# Editing a minibinder against a Thermogemmatispora winged helix-turn-helix protein

The target is a winged helix-turn-helix domain-containing protein from Thermogemmatispora.

Target sequence: MDEAQSSRILLRSDLSFDPALAILQRQDKTILLTAREAAVLRALLQSPRCWHSADALASRLKRRWPHINAHSIEQIIVGLRRKLGESGKHPTILLSRYGFGYGIFPQGPKAG

Starting binder: MFSGLSKEEKEEIKKIIREMLKVLDKMEKEAYKKRQETLEKKDKMSSEEFVRKDKALLKMAERVVEQQDILLAMIEELSQ

The predicted pose of the binder on its target:
Amino acid sequence: MDEAQSSRILLRSDLSFDPALAILQRQDKTILLTAREAAVLRALLQSPRCWHSADALASRLKRRWPHINAHSIEQIIVGLRRKLGESGKHPTILLSRYGFGYGIFPQGPKAG
Amino acid sequence: MFSGLSKEEKEEIKKIIREMLKVLDKMEKEAYKKRQETLEKKDKMSSEEFVRKDKALLKMAERVVEQQDILLAMIEELSQ
């Protein structure tokens, strides 16, 4: 009985996120997120399946990080996409939409 | 917050803050490196020990990032 298991959020059939430890589990590989990457991913997951401008994400984080801005968010998203294992041409869960910003769209186990 | 300081005083303070930022950058990189080392040793510790060690290092990294952002905001204010 593994009661030490933290809560994990399923993002893709092969990918989960542990927000408390700032790690991604991709198949059997553990990938560390930086503190900034984890904070942005947590912010997106508080309102999944919604579009967030980089400015809106920065505003949500300014109380902890007063210097954070839209440019910082954009750079963090680049690093996040790489660590999520998203293809450069065909992202599936961390999407961008011109004029609307960024959204996280987790896939359920049966959604495919 | 920095009203009453001369331009020369503001520039000297910004210089000190930039040196502090270099130290914090090193600390952030060291904390991340220690998290990687802890992960490499995960098989040699209990799950509870891994969680405790990684959370402590992550909390340290979060504090370093928060301090960096505060100092960058101070540089912005001093540059007005």

Binding has not been measured, and every structure and outcome here is a computed prediction.

## Around target L21 and L32

V51W enlarges a valine on binder helix 2 that rests against target L21. The result is a large predicted loss relative to the baseline, the best design so far, which here is the starting binder. No reliable binding pose emerges, so it is only an inference that the indole is too bulky for this spot.

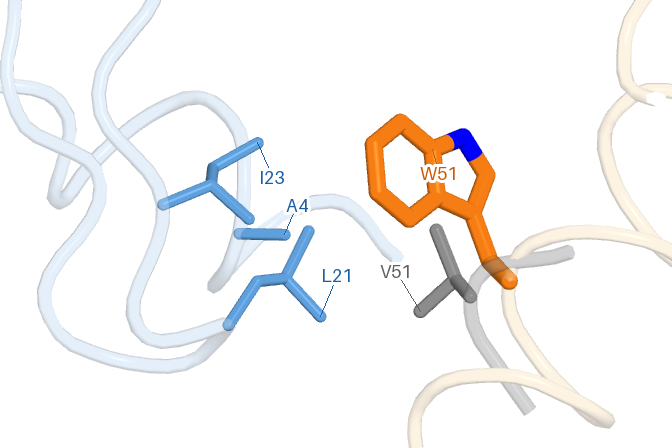
V51W near target A4, L21 and I23, with the old side chain in gray, the new one in orange and target residues in blue. These views use one predicted model apiece and draw its polar contacts as dashes; the text follows the consensus of the predictions, so the two can differ.

R35I replaces a helix 1 arginine that hydrogen-bonds to the backbone of target L21, A22 and L33 and lies against target L32. This is expected to reduce affinity sharply. The binder's placement becomes uncertain, probably because an isoleucine side chain cannot donate those hydrogen bonds.

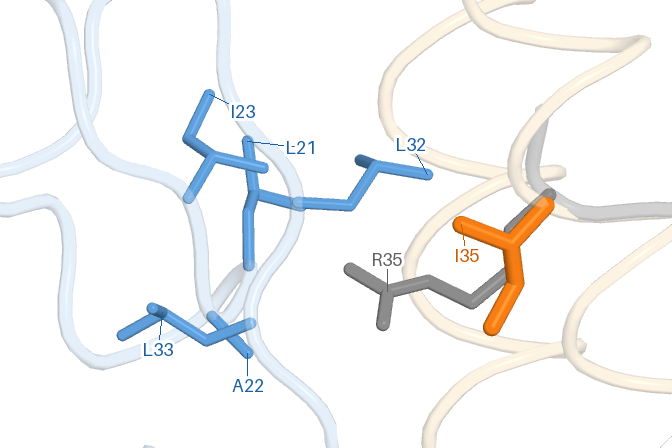
R35I overlaid on the baseline pose, with target L21, A22, L32 and L33.

R35W puts tryptophan in place of the same backbone-binding arginine, while F50W changes a helix 2 residue with no consistent target contact. Together they bring a large predicted loss, and the complex is poorly defined. An indole is unlikely to reproduce arginine's fan of hydrogen bonds, though F50W may contribute too.

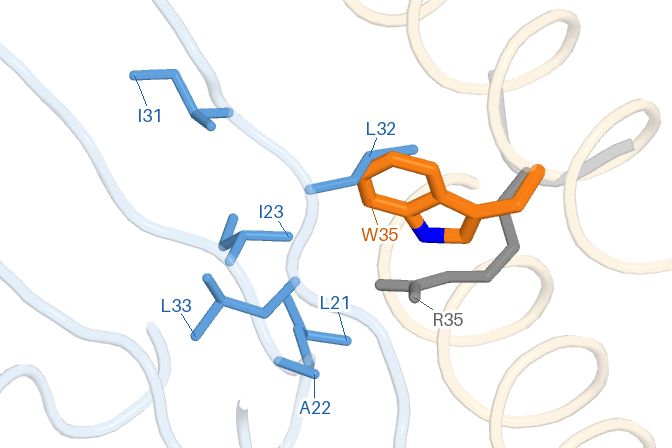
R35W overlaid on the baseline pose, among target L21, A22, L32 and L33.

R35M sets a flexible, unbranched side chain where the arginine meets the target backbone. Predicted affinity falls steeply, and no dependable pose is found. Methionine resembles arginine's greasy stem, which suggests that the guanidinium tip is the part that matters.

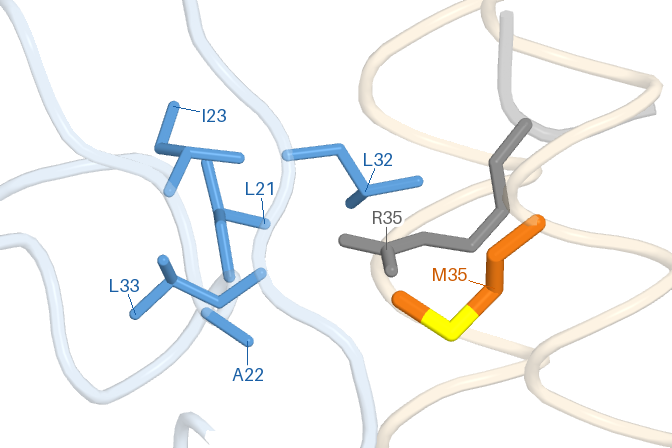
R35M beside target L21, A22, I23, L32 and L33.

## From target L32 to the W65 loop

The next variant combines R35M with D69Y, replacing both the backbone-binding arginine and a helix 2 aspartate that lies against target W65, P66 and H67. The predicted loss is large, with no trustworthy pose. Since R35M does this by itself, the variant shows only that tyrosine fails to compensate.

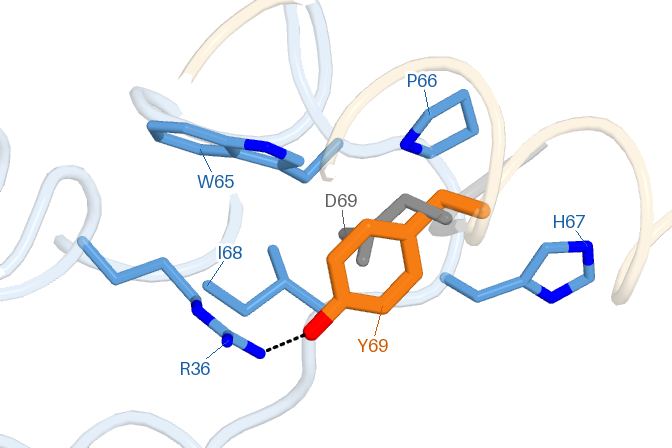
D69Y with target R36, W65, P66, H67 and I68.

Y32S shrinks a helix 1 tyrosine that covers target L32 and T34 and hydrogen-bonds to target K83 and the L32 backbone. It is expected to reduce affinity greatly. Serine makes no lasting contact, and binder Q36 also loses touch with target L32. The ring's reach and broad surface probably help seat this stretch of helix.

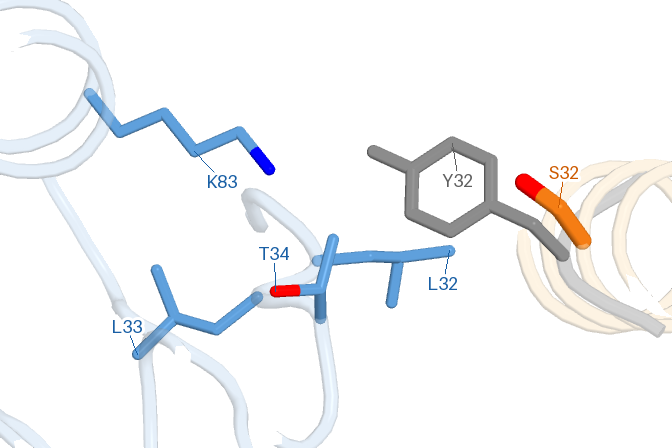
Y32S facing target L32, L33, T34 and K83.

R35F removes the arginine's hydrogen-bond donors from the target backbone, and E62K, made with it, reverses the charge of a helix 2 glutamate salt-bridged to target R42. A large predicted loss follows, and the binder cannot be placed with confidence. Missing hydrogen bonds and repulsion from target R42 are both plausible causes, and this variant cannot separate them.

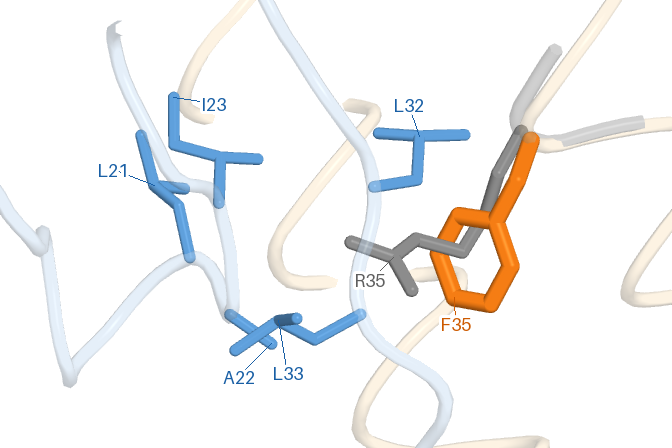
R35F superimposed on the baseline pose, near target L21, A22, L32 and L33.

Y32R exchanges the tyrosine contacting target L32, T34 and K83 for a long, positively charged side chain. Affinity is predicted to drop heavily. The new arginine only grazes target T34, and hydrogen bonds disappear from binder R35 to target A22 and from binder Q68 to target R36. Length apparently cannot replace a flat ring, and a positive charge may be unwelcome near target K83.

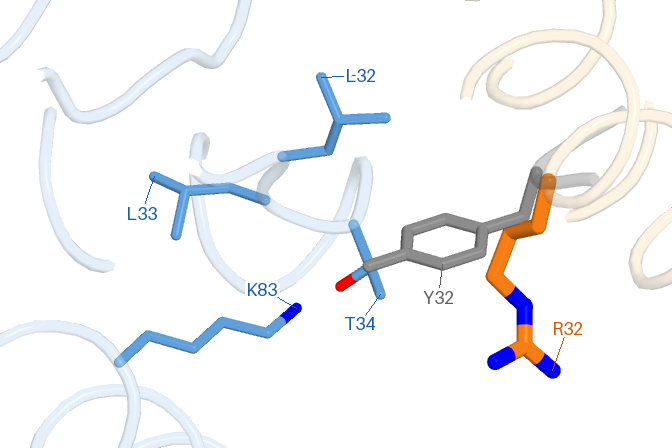
Y32R alongside target L32, L33, T34 and K83.

Q36R alters a helix 1 glutamine that leans on target L32. This gives a predicted loss, though a smaller one than the preceding variants. The arginine keeps that contact, while binder K42 now sits close to target R8. Repulsion between those like charges may account for the decline.

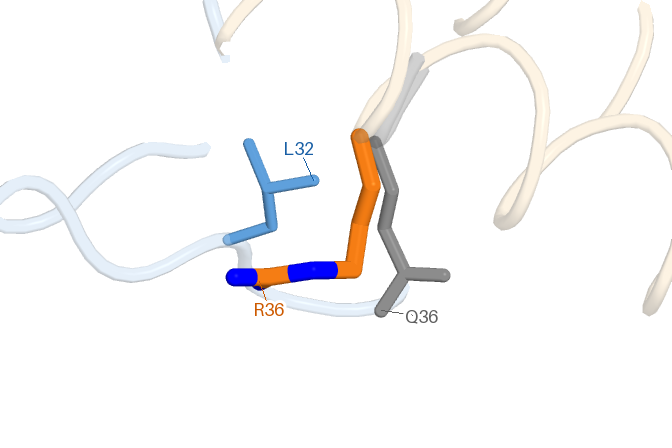
Q36R next to target L32.

V65Q and L72T together make helix 2 more polar, replacing the valine against target R36 and W65 and the leucine against target H67. The pair is expected to reduce affinity substantially, and leaves no well-defined pose. Losing nonpolar surface along this target loop is a likely cause, but neither edit is tested alone.

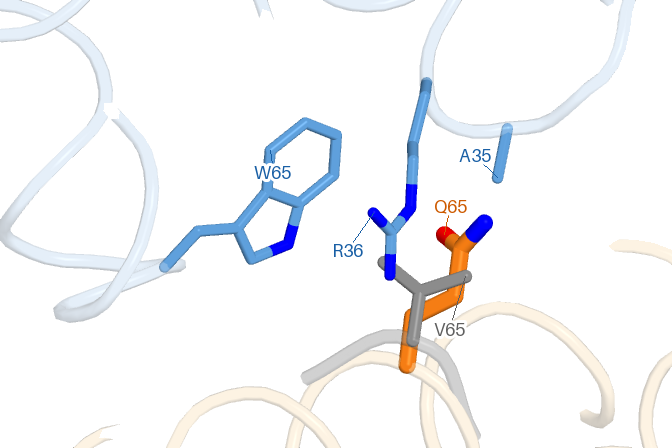
V65Q laid onto the baseline pose, with target A35, R36 and W65.

## The target's L21 and A22 patch

R35I, which takes away the arginine bonded to the target backbone, is now paired with F50M, at a position without a regular target partner. The outcome is a large predicted loss and an unresolved binding mode. This matches R35I alone, so the methionine offers no evident rescue.

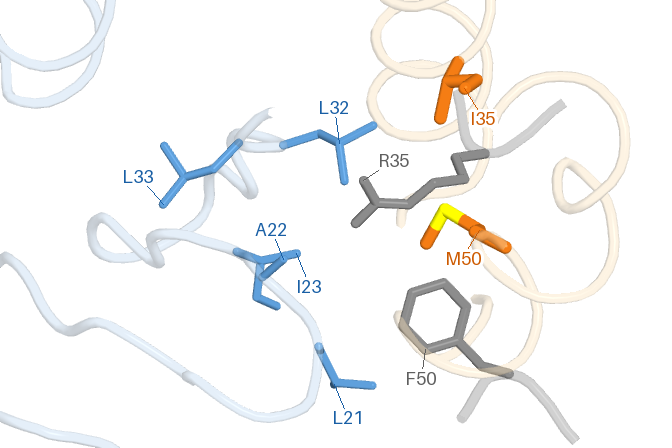
R35I and F50M, with target L21, A22, I23, L32 and L33.

E28R reverses a helix 1 charge that just brushes target R36, and the accompanying L58F enlarges a helix 2 leucine nestled against target L21 and A22. Predicted affinity is far lower, with no pose reliable enough to inspect. Arginine might repel target R36, phenylalanine might crowd the patch, or both.

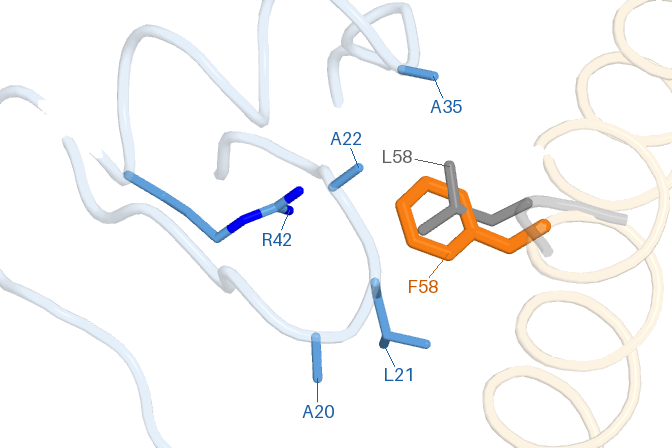
L58F overlaid on the baseline pose, among target A20, L21, A22, A35 and R42.

## Target H67 and the binder's helical scaffold

L72M, still made on the starting binder, swaps the leucine against target H67 for methionine. Predicted affinity is essentially unchanged, and the edit is not kept. Methionine touches the same histidine, suggesting that either nonpolar side chain can serve here.

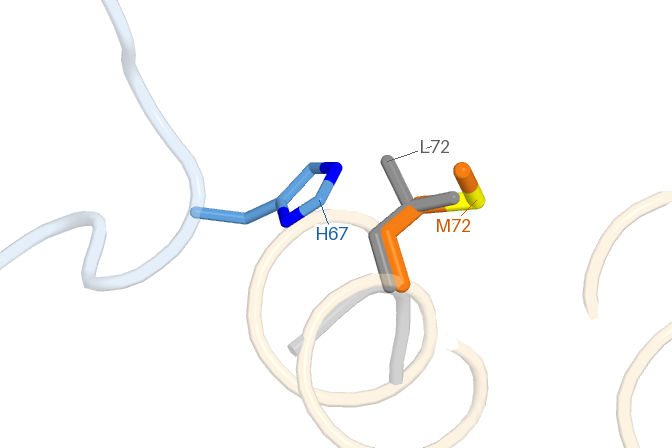
L72M beside target H67.

E19P introduces proline into helix 1, replacing a glutamate with no persistent target contact. It is expected to enhance affinity, and the variant becomes the baseline. The proline has no steady partner either, but binder E76 on helix 2 now rests against target H67. Proline tends to bend or interrupt a helix and might shift how the binder's helices sit, although the contacts do not establish a mechanism.

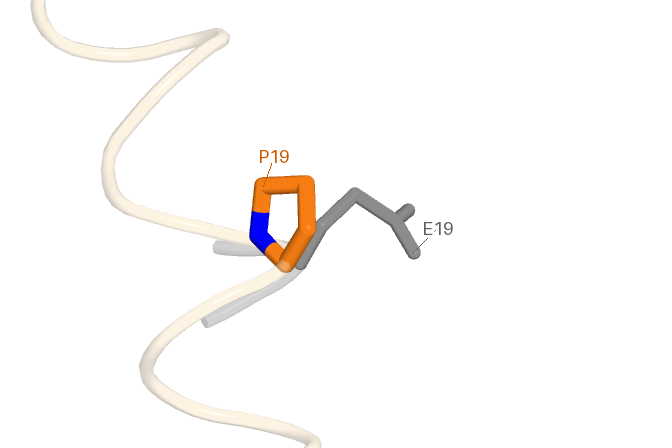
E19P, with no target residue close enough to be drawn.

## Target T34, L21 and R42

On the E19P baseline, Y32F removes the hydroxyl from the tyrosine that covers target L32 and T34 and hydrogen-bonds to target K83 and the L32 backbone. D54Q simultaneously neutralizes a helix 2 aspartate in glancing contact with target L21 and I23. The result is a predicted gain, and both edits join the baseline.

Phenylalanine gives up the hydrogen bonds but stays against target L32 and T34. The glutamine lightly touches target L21 and L32, and binder L58 gains contact with target A35. Set beside Y32S and Y32R, this suggests that the ring matters more than its hydroxyl, though the gain cannot be assigned to either edit alone.

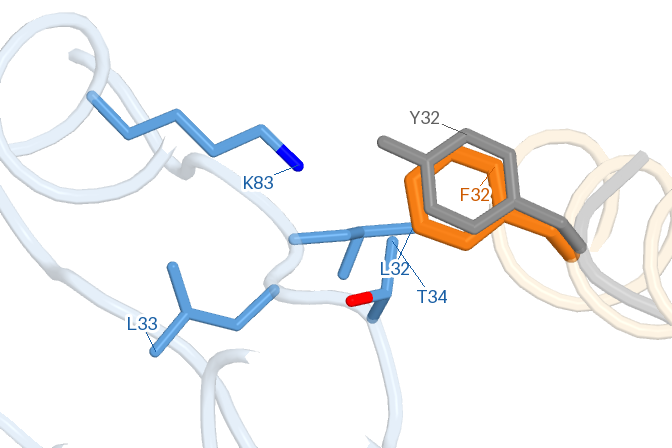
Y32F with target L32, L33, T34 and K83.

E62R reverses the charge of a glutamate that, in this baseline, forms salt bridges with target R42 and R64. The edit brings a predicted loss and is dropped. Both bridges vanish and the new arginine lies near target R42, while binder A73 picks up contact with target H67. Exchanging attraction for repulsion probably outweighs that added packing.

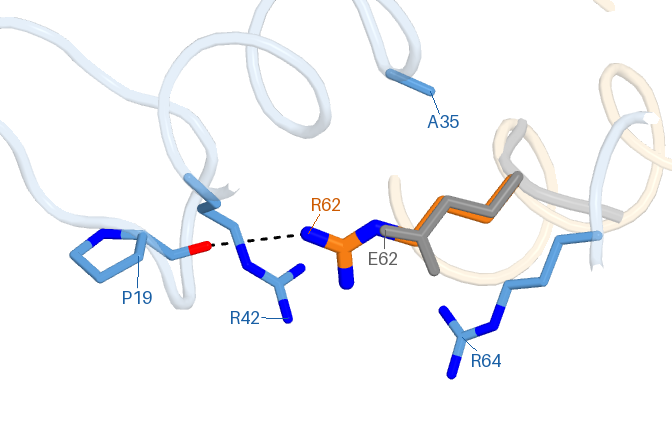
E62R near target P19, A35, R42 and R64.

## The whole interface

The best design carries E19P, Y32F and D54Q. It shows a large predicted gain over the starting binder, and its interface is modelled with confidence.

Final binder: MFSGLSKEEKEEIKKIIRPMLKVLDKMEKEAFKKRQETLEKKDKMSSEEFVRKQKALLKMAERVVEQQDILLAMIEELSQ

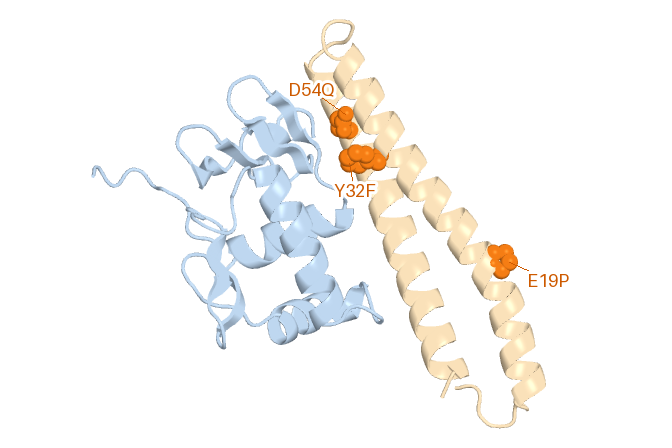
The final complex, with the target in pale blue, the binder in pale orange and side chains that differ from the start as orange spheres.

On binder helix 1, the predictions favor arginine at position 35, where it hydrogen-bonds to the backbone of target L21, A22 and L33. They also favor an aromatic ring at position 32, lying over target L32 and T34, with the hydroxyl apparently optional. Binder Q36 and L39 complete the packing around target L32.

On helix 2, the favored design sets modest aliphatic side chains, V51 and L58, against target L21, and V65 against target R36 and W65. The evidence for positions 58 and 65 comes only from paired edits. Acidic side chains suit the target's arginines, with binder E62 pairing with target R42 and R64, and binder E66 with target R64. Binder D69, I70, L72, A73 and E76 line the target loop from W65 to I68, and position 72 accepts leucine or methionine. Away from the contact surface, proline is preferred to glutamate at binder position 19.

The predictions argue against hydrophobic replacements for binder R35, losing the ring at position 32, tryptophan's bulk at 51, and positive charge at 36 or 62.